The target is a toxin from a Flavobacteriales bacterium.

Target sequence: MRLIVSRAAADDLEGIWLYTVEHWSVEQADRYVRLILDAFDRIKRDPGAGKTFGHVRLGYLGLKAGSHVVFYRPDHTDRTIEIIRVLHGRMDPESRLKP

Starting nanobody, numbered sequentially along the chain: QVQLVESGGGLVQAGGSLRLSCGASGTTFPLNAMGWYRQASGKQRELVASIMTTGFTLYADSVKGRFTISRDNAKNTVYLQMNSLKPEDTAVYYCKAYQHKGGSGNKYWGQGTQVTVSS

The two are predicted to dock like this:
Amino acid sequence: MRLIVSRAAADDLEGIWLYTVEHWSVEQADRYVRLILDAFDRIKRDPGAGKTFGHVRLGYLGLKAGSHVVFYRPDHTDRTIEIIRVLHGRMDPESRLKP
Amino acid sequence: QVQLVESGGGLVQAGGSLRLSCGASGTTFPLNAMGWYRQASGKQRELVASIMTTGFTLYADSVKGRFTISRDNAKNTVYLQMNSLKPEDTAVYYCKAYQHKGGSGNKYWGQGTQVTVSS
């Protein structure tokens, strides 16, 4: 299936990279973002790898990547997987997944 | 105030190549991230590629191995070399920049350039 990275998820990744640079280093920021991108590859190979949270949004799944959760939605009709957000695990997903 | 100007779009046959450029004005420092998004008719705008000042890159899965993003920090210019183009690559391509300054971040968008790939 084909991955689509939403504008919001791309913004999340850029923000994560910048935050990590400010608190640690460029090298650690590159490694950490690469860890999140590895989770995208896992989702592409196995769209069911994440946990459901239909109690928040029907059809959404979440897969842990480091201290973040990758929220995504498979679309079997289009054979696509949309990466919706990449949020810190301590964040409330209900308030953050509003469009 | 940062302003982005794209160029290099056009009509090309499948299998062909195009190179997009996006120049930034209104700042003397490199932008933290620059990149390309695209929007096909009836679709949402999606990431194509992004590049940080350090050279770290992000690519959409659909363009890996075919597209190459690069930047010239001295000119605040980002490039997208698009090879092996497919009709599915047809879209308006938008330049985006992100600048984190003084504890806040600002996002800037270009006007877009049309890329049309005929079969």

All structures and outcomes here are computed predictions, and none has been checked by experiment.

Following S to A at position 50 and F to D at position 56, both in CDR2, the target is predicted to be bound worse than by the baseline, which is the starting nanobody. Neither design settles into a reliable pose, so contacts cannot explain the difference.

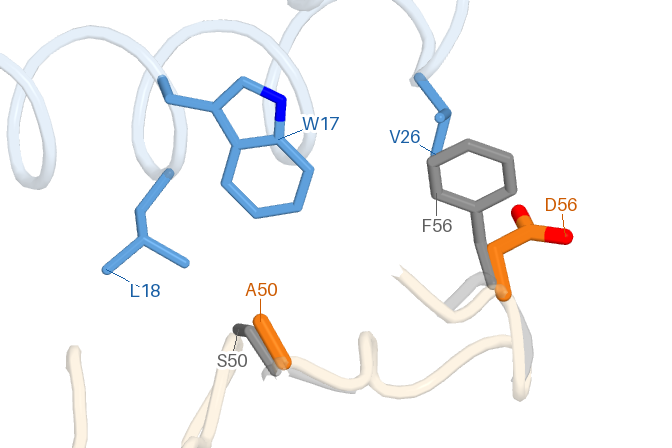
S to A at 50 and F to D at 56, overlaid near target W17, L18 and V26, with old side chains gray, new ones orange and target residues blue. Only one of the repeated predictions is pictured each time, with dashes for its possible hydrogen bonds; the text follows the consensus of the predictions, so the two can differ.

Under S to R at position 50 and M to I at position 52, the modelled affinity moves downward. Both CDR2 substitutions change side-chain shape and one adds charge, but with the pose still uncertain, neither can be singled out.

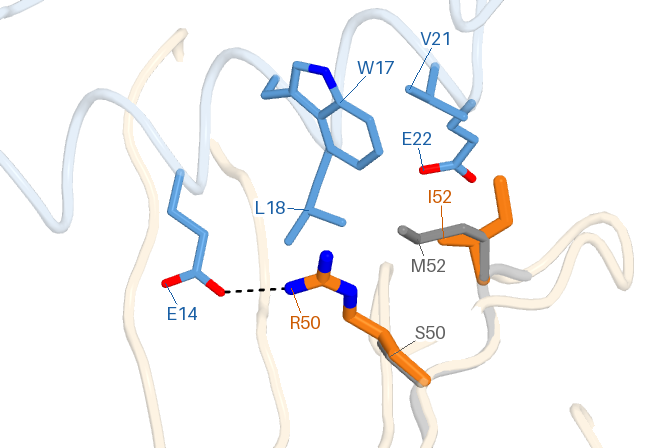
S to R at 50 and M to I at 52, overlaid near target E14, W17 and L18.

The mutant with T to R at position 53, in CDR2, seemingly has about the same predicted affinity as the baseline. The long, charged side chain leaves the binding mode unresolved.

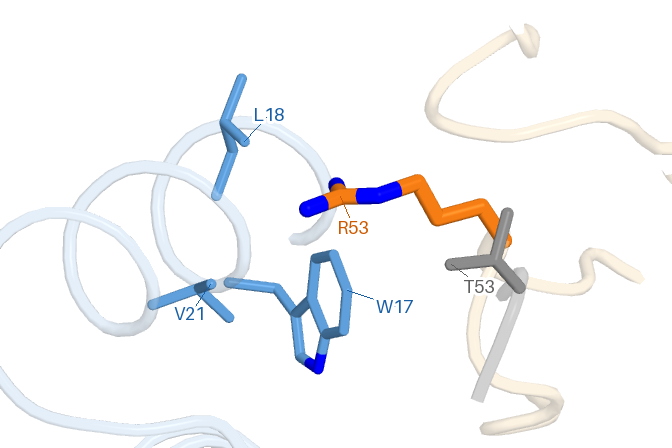
T to R at 53, with target W17, L18 and V21.

Next come S to G at position 50 and F to N at position 56; relative to the baseline, computed binding deteriorates. A hydroxyl and an aromatic ring are removed together, with no dependable pose to show which matters.

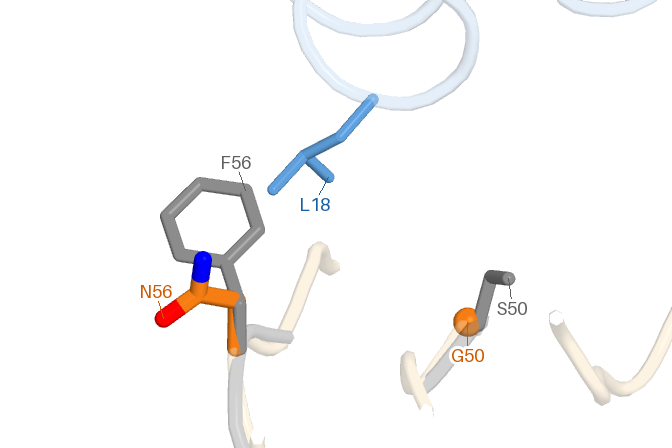
S to G at 50 and F to N at 56, overlaid near target L18.

With S to P at position 50 and F to L at position 56, the expected affinity probably sinks below the baseline. Position 56 stays hydrophobic this time, but the placement remains too uncertain to interpret. The starting sequence stays the baseline.

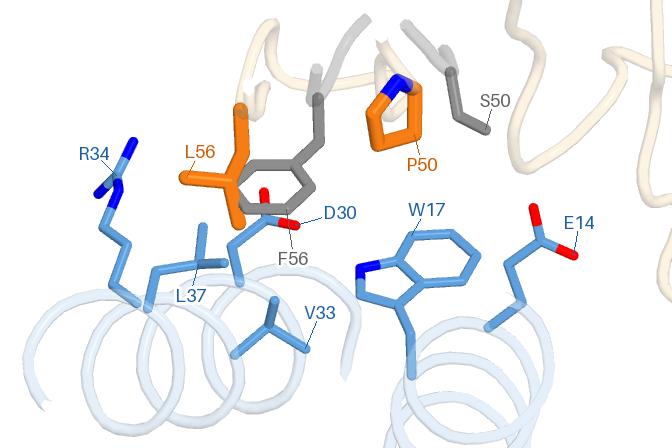
S to P at 50 and F to L at 56, with target E14, W17, D30 and L37.

Given Y to S at position 98, in CDR3, predicted affinity for the target increases. A well-defined pose appears, in which S98 hydrogen-bonds to E14 on a target helix. The short side chain plausibly offers its hydroxyl to the carboxylate where the bulky tyrosine could not fit. This mutant becomes the baseline.

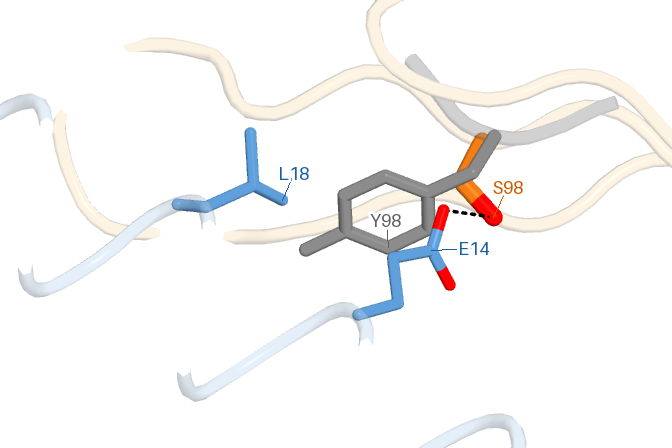
Y to S at 98, with target E14 and L18.

Following F to Y at position 56, the target is expected to be bound worse than by the baseline. Binder F56 rests against target D30, V33, R34 and L37, and with tyrosine the pose becomes unreliable. The added hydroxyl may be hard to accommodate against this partly hydrophobic helical surface.

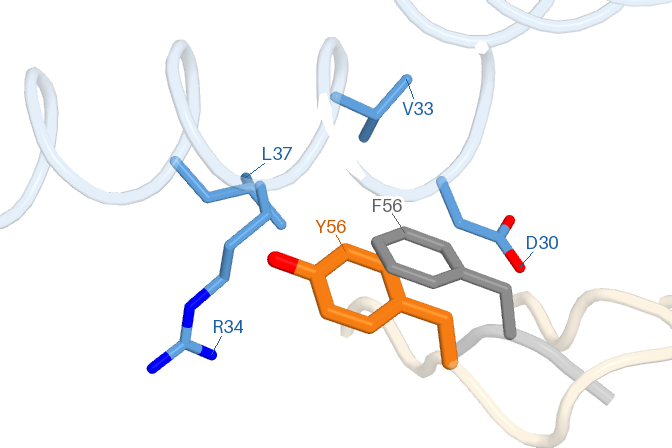
F to Y at 56, with target D30, V33, R34 and L37.

Under T to R at position 53 and S to A at position 98, the computed affinity moves downward, and the pose is no longer clear. Binder T53 only grazes target W17 in the baseline, whereas S98 makes a hydrogen bond to target E14 that alanine cannot. Losing that bond is the likelier cause, since R53 alone was neutral, although in a design without a settled pose.

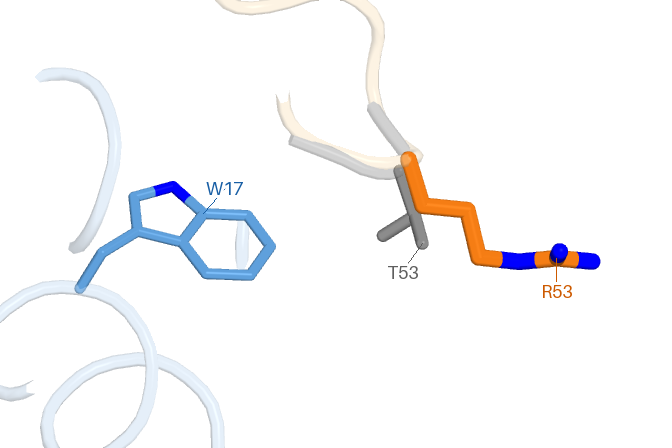
T to R at 53, overlaid on the baseline pose near target W17.

The mutant with F to P at position 56 appears to have much the same predicted affinity as the baseline. Proline keeps contact with target D30 and V33 but gives up R34 and L37. Elsewhere, binder M52 gains packing with target L13, and binder L58 with target V5. Binder N32 and Y37 lose contact with target L18 and A10, respectively, and binder L47 loses its backbone hydrogen bond to target V5. These changes may roughly cancel, so an aromatic ring is not essential here. The baseline keeps F56.

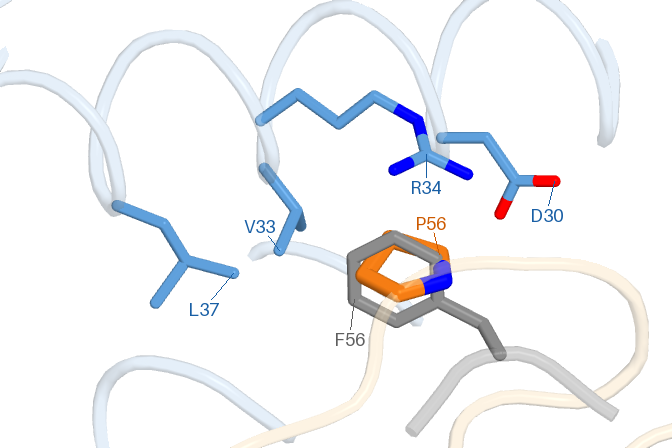
F to P at 56, with target D30, V33, R34 and L37.

Next come T to I at position 54, in CDR2, and K to D at position 96, in CDR3; relative to the baseline, modelled binding deteriorates sharply. Binder T54 had lain against target W17 and V26, and binder K96 had formed salt bridges with target D11 and E14. The mutant has no trustworthy pose. Placing an aspartate beside these acids probably turns attraction into repulsion, though the isoleucine may also contribute.

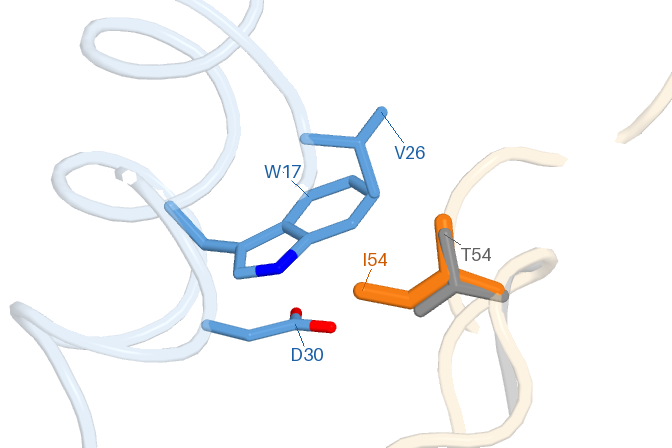
T to I at 54, overlaid on the baseline pose near target W17, V26 and D30.

With L to I at position 58, in CDR2, and S to R at position 98, the predicted affinity rises far above the baseline. I58 touches target L13 and L37, just as leucine did. R98 replaces the serine's hydrogen bond with a salt bridge to target E14, hydrogen-bonds to the backbone of D11, and lies against E14 and L18. Binder framework residue E46 also picks up contact with target I4. Arginine seems well matched to this helix, with a positive tip for the acid and a long stem for the leucine, but the pair does not isolate its effect. Both substitutions enter the baseline.

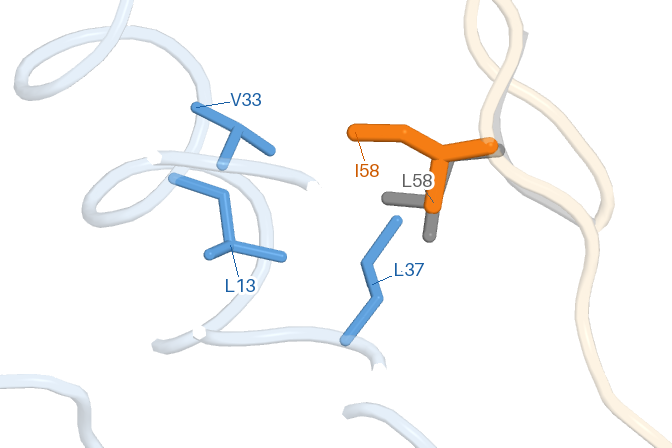
L to I at 58, with target L13, V33 and L37.

Given P to V at position 30, in CDR1, the expected affinity will probably stay put. Neither residue makes lasting contact with the target. The hydrogen bond from binder S50 to target E14 drops out, as does the packing of binder N32 on target L18 and binder I58 on target L13, apparently at little cost. The baseline keeps P30.

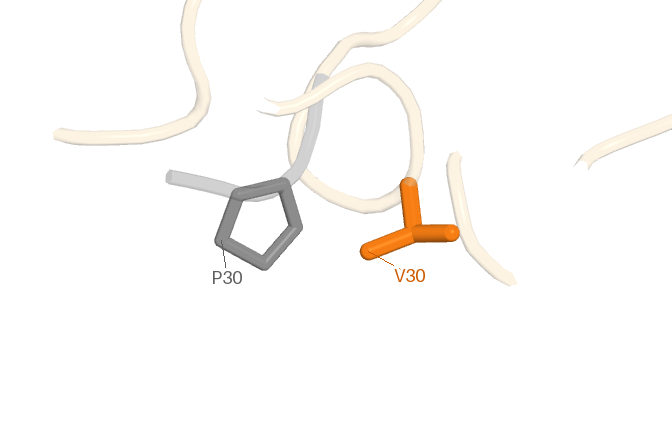
P to V at 30, with no target residue near enough to draw.

Following S to K at position 50 and R to I at position 98, the target is predicted to be bound far worse than by the baseline. Both original residues engage target E14, and without them no convincing pose remains. Isoleucine can supply neither arginine's salt bridge nor its hydrogen bond to the target D11 backbone. Lysine has a suitable charge but may be too long for the space serine occupies. Either could drive the loss.

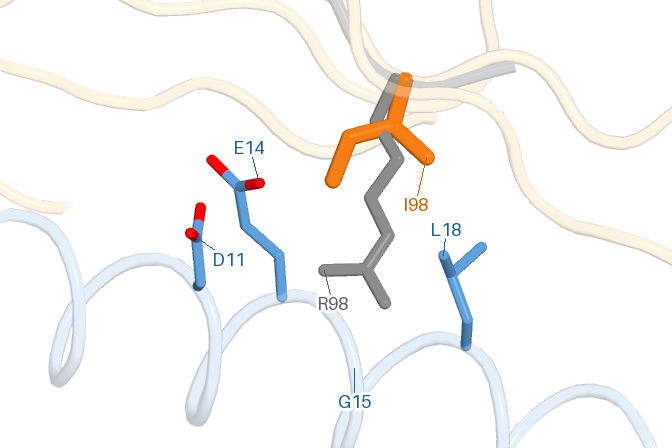
R to I at 98, overlaid on the baseline pose near target D11, E14, G15 and L18.

Under F to S at position 29, in CDR1, and T to R at position 53, the modelled affinity moves upward. Position 29 has no steady contact before or after, and R53 lacks even the threonine's light touch on target W17. The visible change is in CDR3, where binder H100 gives up its hydrogen bond and packing with target E22, and binder K101 takes over with packing and a salt bridge. The benefit may therefore be indirect, and neither substitution can take sole credit. This mutant becomes the baseline.

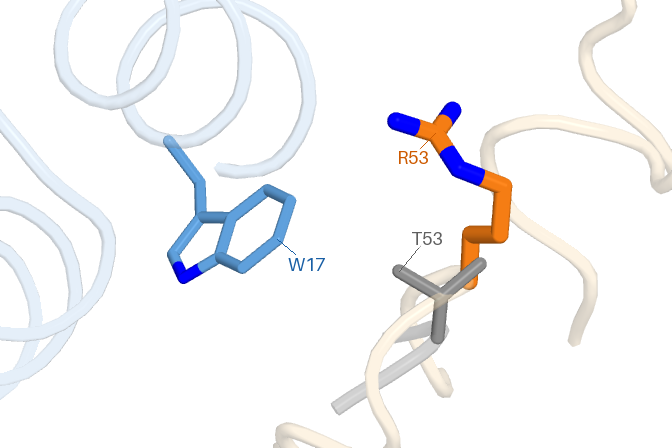
T to R at 53, with target W17.

The mutant with K to F at position 101, in CDR3, seemingly has lower predicted affinity than the baseline. Lysine lies along target L18 and E22 and pairs with the charge of E22. Phenylalanine touches target G15 and L18 but loses E22 entirely. The nonpolar contact apparently does not repay the missing salt bridge, and K101 stays.

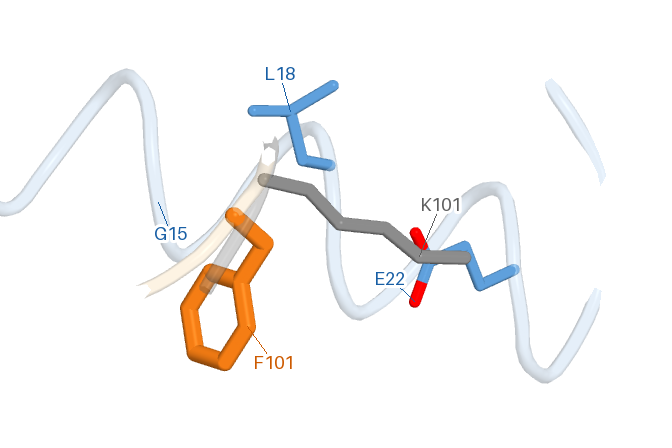
K to F at 101, with target G15, L18 and E22.

Next come T to P at position 54 and F to A at position 56; relative to the baseline, computed binding deteriorates greatly. P54 loses the threonine's contact with target W17, while A56 keeps W17 but no longer reaches D30, V33 or R34. Binder R53 moves in against target W17 and V26 and forms a salt bridge with D30. Meanwhile, binder E46 loses its salt bridge to target R2 and its contact with I4, and binder L47 loses its backbone bond to target V5. Reduced CDR2 packing may shift the whole nanobody, though the two substitutions cannot be separated. Neither is kept.

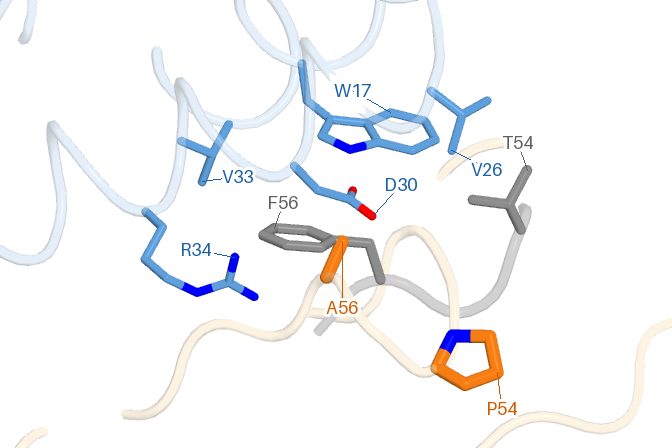
T to P at 54 and F to A at 56, with target W17, V26, D30, V33 and R34.

The best design carries F to S at position 29, T to R at position 53, L to I at position 58 and Y to R at position 98, reached by way of serine. It has a well-defined modelled interface and is predicted to bind far better than the start.

Final sequence: QVQLVESGGGLVQAGGSLRLSCGASGTTSPLNAMGWYRQASGKQRELVASIMRTGFTIYADSVKGRFTISRDNAKNTVYLQMNSLKPEDTAVYYCKARQHKGGSGNKYWGQGTQVTVSS

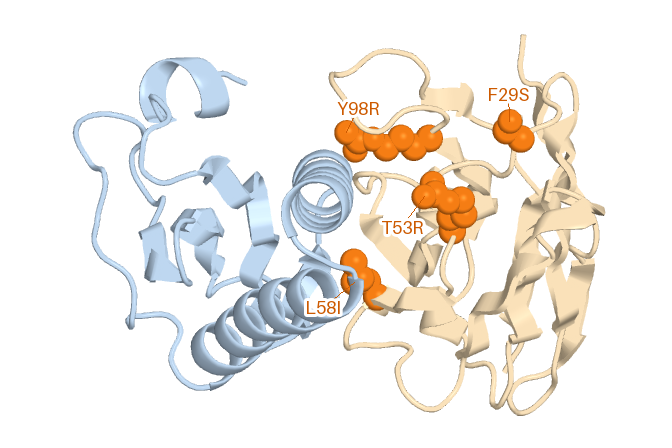
The final complex, with the target pale blue, the binder pale orange and side chains that differ from the start as orange spheres.

Against this target, the predictions favor positive side chains facing the acidic helix. Binder K96 pairs with target D11 and E14, R98 with E14, K101 with E22 and K107 with D11. Position 98 appears to need a well-placed hydrogen-bond donor, and the best design uses arginine. Serine at 50 also reaches target E14; every mutant replacing it fares worse, though always with another substitution present.

The predictions also favor nonpolar packing from CDR2. Binder M52, T54 and F56 cover target W17, F56 extends to D30, V33 and R34, and I58 meets L13 and L37. In the framework, binder E46 and L47 hold the target strand at R2, I4 and V5. Binder positions 29, 30 and 53 make no steady contact in the best design and look freer to vary. The substitutions to avoid on predicted grounds are tyrosine at 56, phenylalanine at 101 and, on the weaker evidence of paired changes, an acid at 96, a nonpolar residue at 98, and proline at 54 together with alanine at 56.